Mutating a nanobody against a secreted Streptomyces protein

The target is a secreted protein from Streptomyces, possibly a single domain of it: MRLRRALLTLASALTLALSVSTSAYAEATGNFSYFADDNGVAVQHKLDDPPLNECVDVADDETVYVYKVQNTTDAYADVYENLTCGGTKTTLAPLSDEQPETLHIRSVRFRPTSTS

The starting nanobody, numbered sequentially along its chain, is: QVQLQESGGGLVQPGGSLRLSCAASGRTIRPKGMGWFRQAPGKGREFVASISGSGGSTDYTDSVKGRFTISRDNAKNTMYLQMNNLKPEDTATYYCARAGFKTPPRKEGNYLHWGQGTQVTVSS

Structure prediction before any mutation:
């Protein structure tokens, strides 16, 4: 049996294993919290163990925003000015402090810290 | 702010059918993942079914597979749950929920908007 067949078989198995470990529903661990105004009252919201690598719209629409965001997950949180992860990006480190009220966002994407 | 309104609950005999509706309202409603959850008296809220923002992907808890069908009409911003061959163990308050992303999340804590619930009672 030629070495190329064995290597291709091993490469196929490795690719399948890597694909499973990076599936679309992989999650961060921990909470991402923020405040939104509900009829003039600040209400705290939390995402619990949010998905990795998928944009999350945390504002209802483009006319509102959320604030005092805090990333207490084990992943990077890339927060965005606009819906659908558009506009100015600010990256929040894992387990970081609550952000100033002046940081206004509409969406967030969680990115793993390990790329091995 | 997005608001969700359930309808279609009621009292039905075992083997009967009901169709639940969940209408979403707000300024700009983008198609996001949505789901149905239910809560029986004295129990925690449990996942029933979910549908992707486009409607192309669905998921069901095992006890309802083959009996319940989730669907959506994005032109009407409405999600549906067709419930056939209802059993007494399906008795619960049914809630619709809407996520912030197109793929419906596994955990109820990641749903951003919730309806008030509609009662389904399956009893002779």
């Amino acid at each position: 049996m030629r070495l190329r067949r064995a290597l291709l078989t091993l490469a196929s198995a490795l690719t399948l294993a890597l694909s499973v470990s990076t599936s679309a529903y992989a999650e961060a661990t921990g909470n991402f919290s923020y405040f939104a105004d509900d009829n003039g009252v600040a209400v705290q919201h939390k995402l619990d163990d949010p998905p990795l690598n998928e944009c999350v719209d945390v504002a209802d629409d483009e006319t509102v925003y959320v604030y005092k965001v805090q990333n207490t997950t084990d992943a990077y949180a890339d927060v965005y000015e606009n819906l659908t992860c558009g506009g100015t990006k600010t990256t929040l480190a894992p387990l970081s402090d609550e952000q100033p009220e002046t940081l206004h966002i509409r969406s967030v994407r969680f990115r793993p810290t390990s790329t091995s | 702010q997005v608001q969700l309104q359930e309808s279609g609950g009621g009292l039905v005999q075992p083997g009967g059918s009901l169709r639940l509706s969940c209408a979403a309202s707000g300024r700009t409603i983008r198609p996001k993942g949505m789901g149905w959850f239910r809560q029986a008296p004295g129990k925690g809220r449990e996942f029933v079914a979910s549908i992707s923002g486009s409607g192309g992907s669905t998921d069901y808890t095992d006890s309802v597979k083959g009996r319940f069908t989730i669907s959506r009409d994005n032109a009407k911003n409405t999600m549906y749950l067709q419930m056939n061959n209802l059993k007494p163990e399906d008795t619960a308050t049914y809630y619709c929920a809407r996520a912030g992303f197109k793929t419906p999340p596994r955990k109820e804590g990641n749903y951003l908007h919730w309806g008030q619930g509609t009662q389904v009672t399956v009893s002779s």

All structures and binding effects described here are predicted by computation, and none is measured in a laboratory.

1. The first design mutates K to R at position 102, in the nanobody's CDR3. Its parent, the starting sequence, has no reliable placement on the target, so K102 has no assignable contacts. Predicted affinity is essentially unchanged, and the parent stays. Exchanging one long, positive side chain for another leaves the placement just as uncertain.

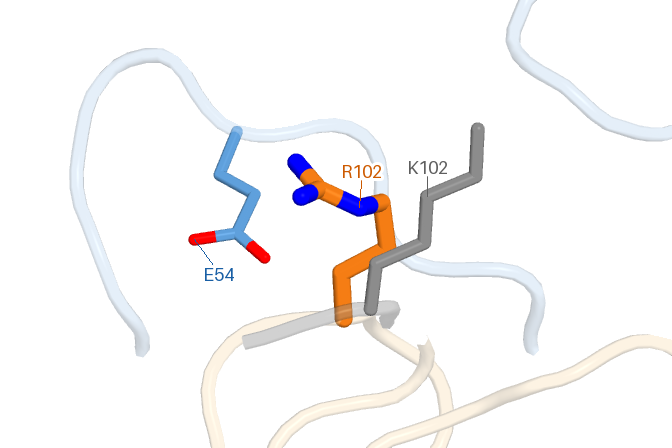
K to R at position 102 near target E54, with the old side chain in gray, the new one in orange and target residues in blue. Each close-up shows one of several predicted models, with close polar atoms joined by dashes; the text goes by what most predictions agree on, which may be fewer bonds.

2. Also in CDR3, G becomes T at position 100, again with no established contacts. Predicted affinity falls, and the mutation is dropped. The complex remains unresolved, so contacts offer no explanation, though the loop may need glycine's small size or flexibility.

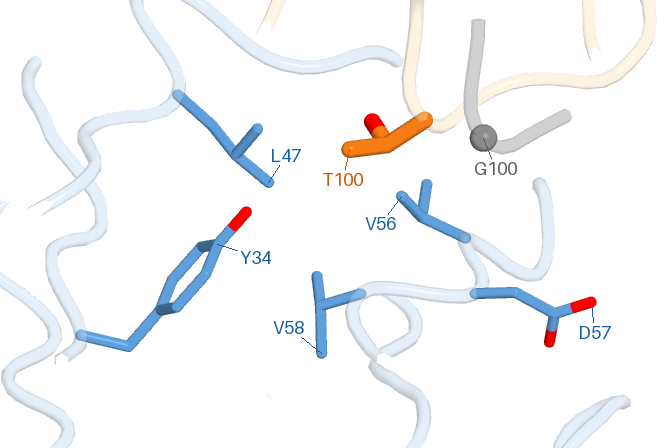
G to T at position 100, with target Y34, L47, V56, D57 and V58.

3. This design mutates K to T at position 102, where the lysine has no defined partner. Predicted binding is stronger, and the design becomes the parent. The nanobody now adopts a credible pose, with the T102 backbone hydrogen-bonded to target E54. A short, β-branched residue may seat this stretch of loop better than lysine or arginine.

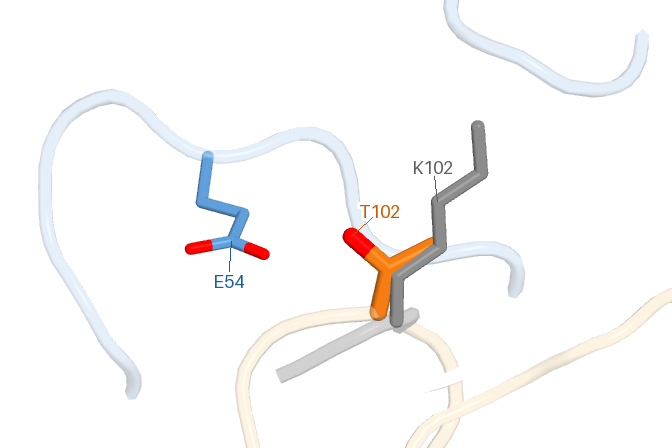
K to T at position 102, beside target E54.

4. The next mutation is N to R at position 110, in CDR3, where the asparagine hydrogen-bonds to the backbone of target D49. Predicted affinity is lower, so the parent is kept. R110 retains that bond and adds packing and a salt bridge with target E27, while nanobody V2 meets target D60. These added contacts do not explain the loss.

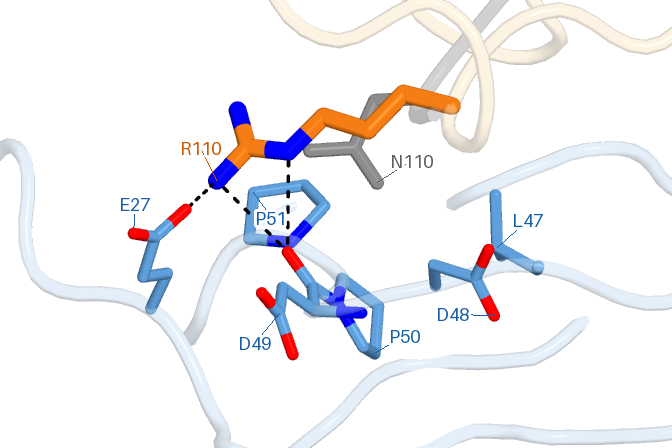
N to R at position 110, with target E27 and L47 through P51.

5. K is mutated to S at position 107, a CDR3 site that forms salt bridges with target E27 and D49 and lies against D49. Predicted binding weakens, and the lysine stays. The variant has no dependable pose, plausibly because serine lacks the charge and reach to engage these carboxylates.

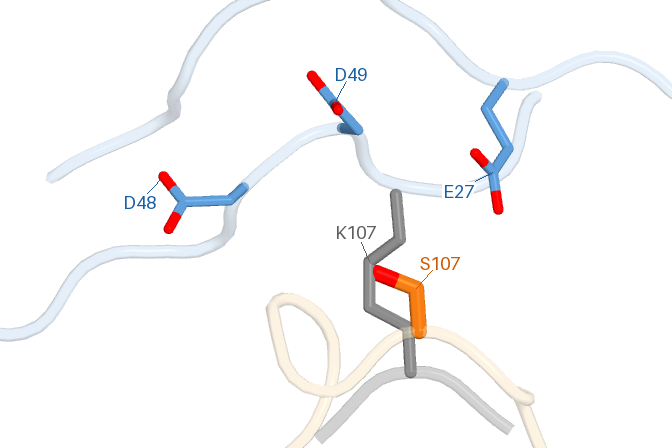
K to S at position 107, with target E27, D48 and D49.

6. Two CDR3 mutations come together: F to L at position 101 and T to S at position 103. F101 rests on target P51, E54 and V56, and T103 hydrogen-bonds to E54 through both backbone and side chain. Predicted affinity holds about level, and neither mutation is adopted. L101 contacts only E54, which S103 merely grazes, so the parent's fuller contacts here appear dispensable at this stage.

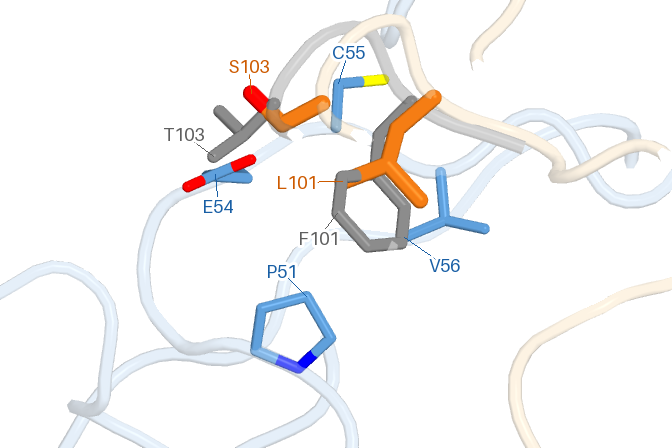
F to L at position 101 and T to S at position 103, with target P51, E54, C55 and V56.

7. Late in CDR3, L becomes W at position 112, where the leucine sits against target L47. Predicted affinity falls sharply, and the parent stands. The nanobody can no longer be placed with confidence, suggesting that the indole ring is too bulky for this hydrophobic site.

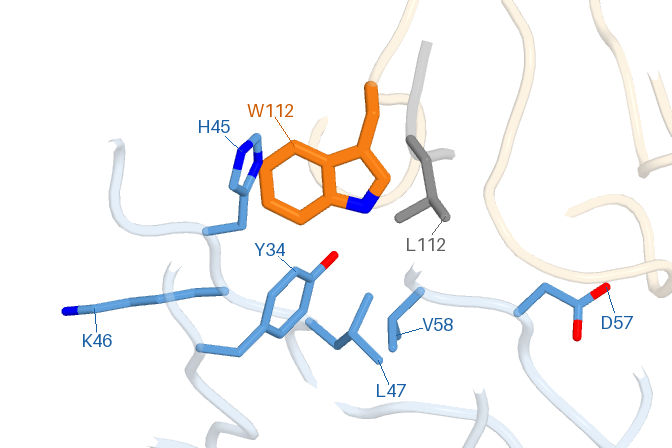
L to W at position 112, with target Y34, H45, K46, L47, D57 and V58.

8. This design mutates G to K at position 109, in CDR3, where the glycine shares a main-chain hydrogen bond with target D48. Predicted binding is weaker, and the mutation is discarded. No reliable pose emerges. A long, positive side chain may crowd the target's strand or repel its K46.

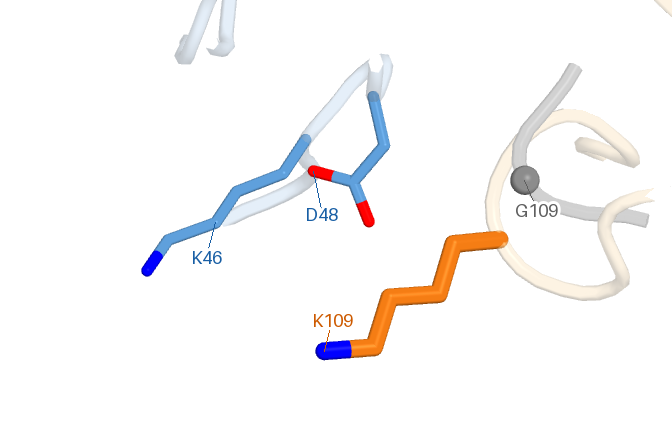
G to K at position 109, with target K46 and D48.

9. R to K at position 30, in CDR1, is paired with K to R at position 107. R30 only brushes target D57, E62 and L83, whereas K107 forms salt bridges with E27 and D49. Predicted affinity barely moves, and the parent is retained. K30 contacts target T84, R107 keeps both salt bridges, and nanobody T103 and P104 gain packing on target E54 and Y25, respectively. Preserving both positive charges probably makes the exchange tolerable.

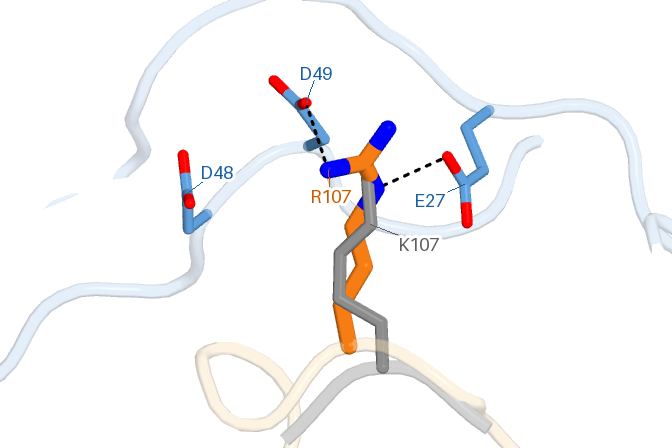
K to R at position 107, with target E27, D48 and D49.

10. G is mutated to S at position 109, the site of the main-chain bond to target D48. Predicted affinity rises markedly, and this design becomes the parent. S109 now hydrogen-bonds to D48 through its side chain. A small hydroxyl group seems to fit where lysine does not, and serine may also restrain the loop more than glycine.

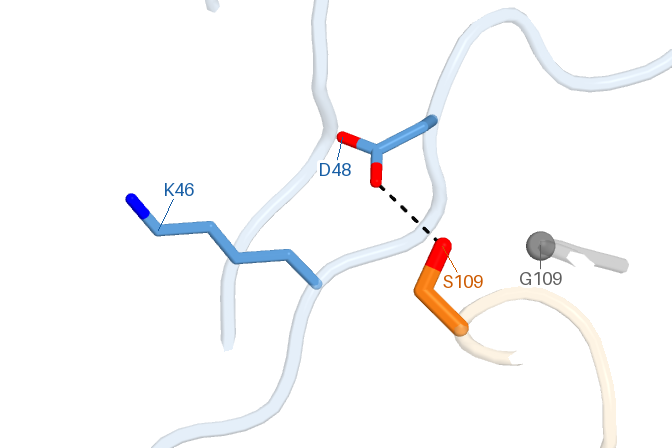
G to S at position 109, with target K46 and D48.

11. K to S at position 107 is tried in the new parent, whose lysine lies along target D48 and forms a salt bridge with D49. Predicted binding is much weaker, and K107 is kept. The serine scarcely reaches D48, and nanobody T103 loses a hydrogen bond to target E54. Similar outcomes in two parents suggest that this acidic patch needs a long, positive partner.

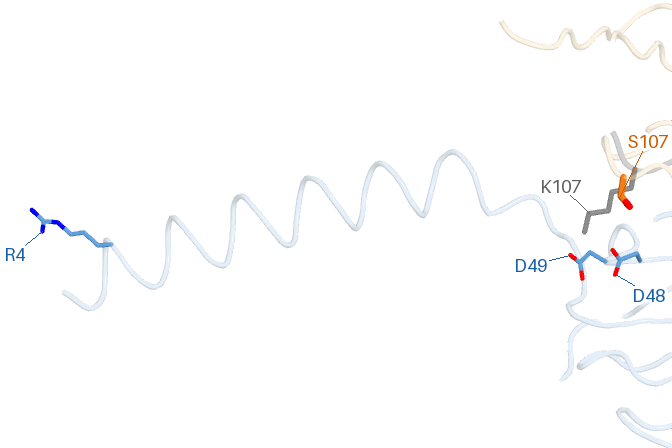
K to S at position 107, with target R4, D48 and D49.

12. The neighboring mutation, R to D at position 106, replaces a residue with no consistent target contact. Predicted affinity is far lower, and the parent remains. The pose shifts, and D106 lies near the like-charged target E27. Repulsion probably outweighs the new backbone bond from nanobody T103 to target E54 and the added packing of K107 on target D49.

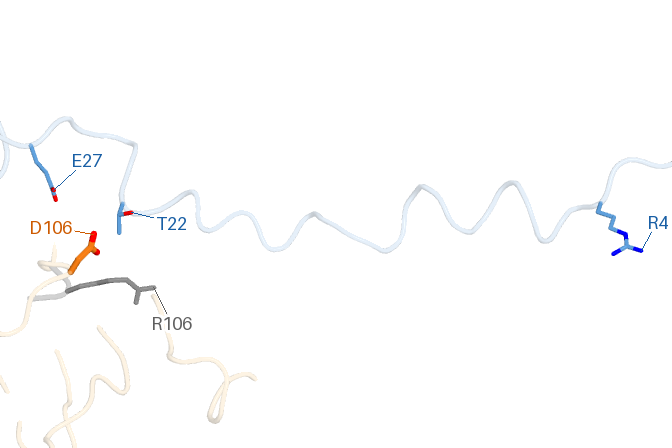
R to D at position 106, with target R4, T22 and E27.

13. T becomes V at position 102, where the threonine now hydrogen-bonds to target E54 through both backbone and side chain. Predicted affinity falls steeply, so T102 stays. Valine keeps only the backbone bond, although nanobody K32 gains packing on target D57 and T103 a backbone bond to E54. Because valine has nearly threonine's shape, the missing hydroxyl is the likely cause.

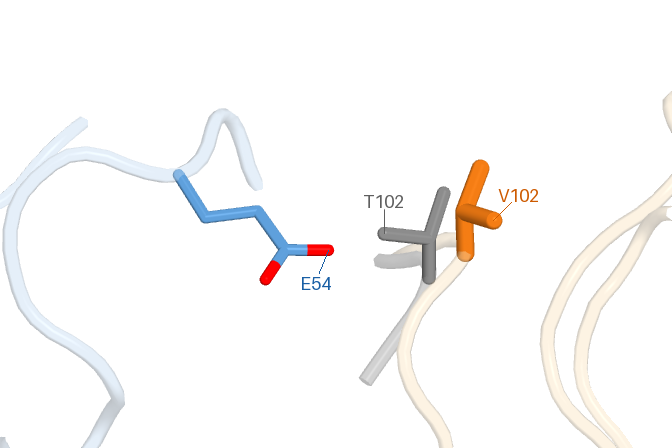
T to V at position 102, beside target E54.

14. This design combines G to R at position 100 with F to L at position 101. G100 shares a main-chain hydrogen bond with target D57, and F101 covers P51, E54 and V56. Predicted binding weakens greatly, and both mutations are dropped. The pose becomes uncertain. Earlier designs tolerate L101 and disfavor T100, which points toward crowding by the arginine, but neither mutation is isolated here.

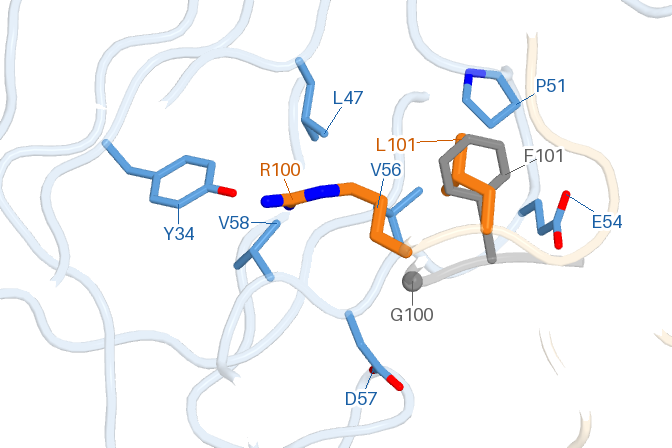
G to R at position 100 and F to L at position 101, overlaid on the parent's pose, with target Y34, L47, P51, E54 and V56 through V58.

15. L is mutated to E at position 112, which in this parent rests on target V58. Predicted affinity is much lower, and the leucine is retained. The nanobody repositions: E112 hydrogen-bonds to target H45, and F101 and K107 gain packing on target L47 and D49. Nanobody K32 and G100 lose their bonds to target D57, and F101 leaves target E54. A carboxylate probably suits this hydrophobic spot and its acidic surroundings poorly.

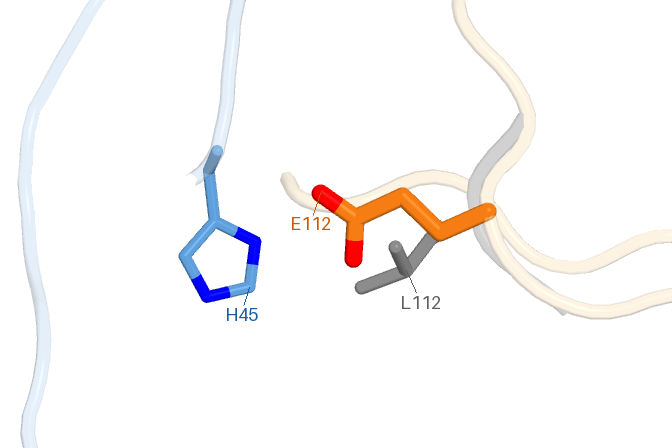
L to E at position 112 near target H45, with the parent overlaid on the variant's pose.

16. S to N at position 54, in CDR2, accompanies P to S at position 105, in CDR3. Neither original residue touches the target consistently. Predicted binding is far stronger, and the design becomes the parent. Neither new residue makes a lasting contact, but nanobody P104 now rests on target Y25 and S109 on target K46, while the hydrogen bonds from T103 to target E54 and from S109 to target D48 disappear. Removing a proline may let CDR3 settle differently, though neither mutation can be credited alone.

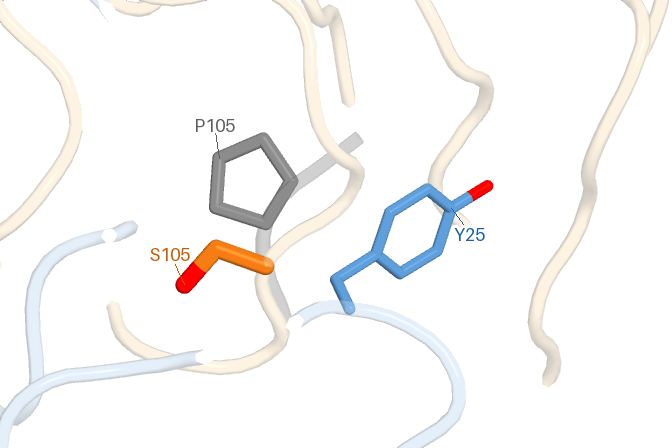
P to S at position 105, near target Y25.

17. L becomes Y at position 112, where the leucine now contacts target V58 and A59. Predicted affinity drops substantially, and the parent is kept. Y112 lies instead against target H45 and D60. Nanobody H113 loses its bond to the target D60 backbone, while R30 gains contact with target T84. As with tryptophan, a large ring seems not to fit the space leucine occupies.

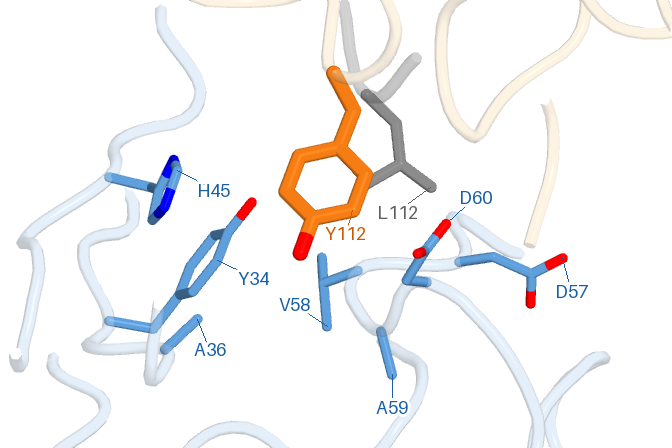
L to Y at position 112, with target Y34, A36, H45 and D57 through D60.

The best design overall is design 16, which carries N54, T102, S105 and S109. It has a well-defined modelled interface and far higher predicted affinity than the start. Its sequence is: QVQLQESGGGLVQPGGSLRLSCAASGRTIRPKGMGWFRQAPGKGREFVASISGNGGSTDYTDSVKGRFTISRDNAKNTMYLQMNNLKPEDTATYYCARAGFTTPSRKESNYLHWGQGTQVTVSS

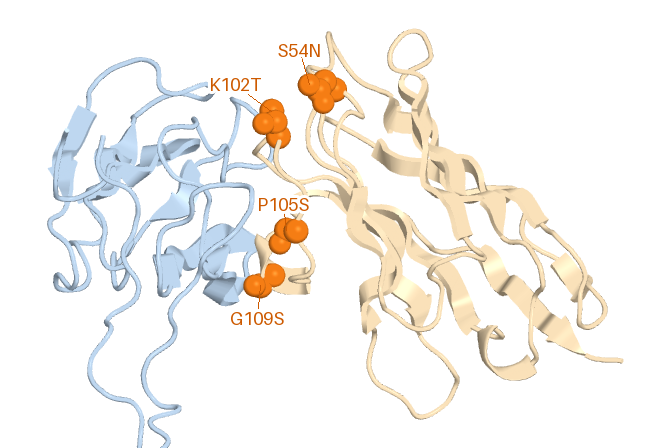
The final complex, with the target in pale blue, the nanobody in pale orange and side chains that differ from the start as orange spheres.

The predictions favor a binder whose CDR3 follows the target's K46–D49 and E54–D60 segments. In the nanobody, they call for a short hydroxyl-bearing residue at position 102 to bond with target E54, a long positive side chain at 107 for target D49, a small serine at 109 beside target K46 and D48, and a medium-sized aliphatic leucine at 112 against target V58 and A59. Glycine at 100, pairing with the target D57 backbone, and asparagine at 110, bonding to the D48 backbone, are best retained, as is the pair N54 and S105.

Other modelled contacts are less well tested. Nanobody F101 covers target P51, E54 and V56, T103 and P104 rest on target Y25, H113 bonds to target D60, and Q1 meets target D61. In CDR1, R27 and K32 form salt bridges with target E62 and D57.

The predictions disfavor negative charge at nanobody positions 106 and 112, large rings at 112, and the loss of either the hydroxyl at 102 or the charge at 107. Although this face of the target is acidic, positive charge is no general remedy: predicted affinity is lower with lysine at 109 or arginine at 110, and higher when threonine replaces the lysine at 102.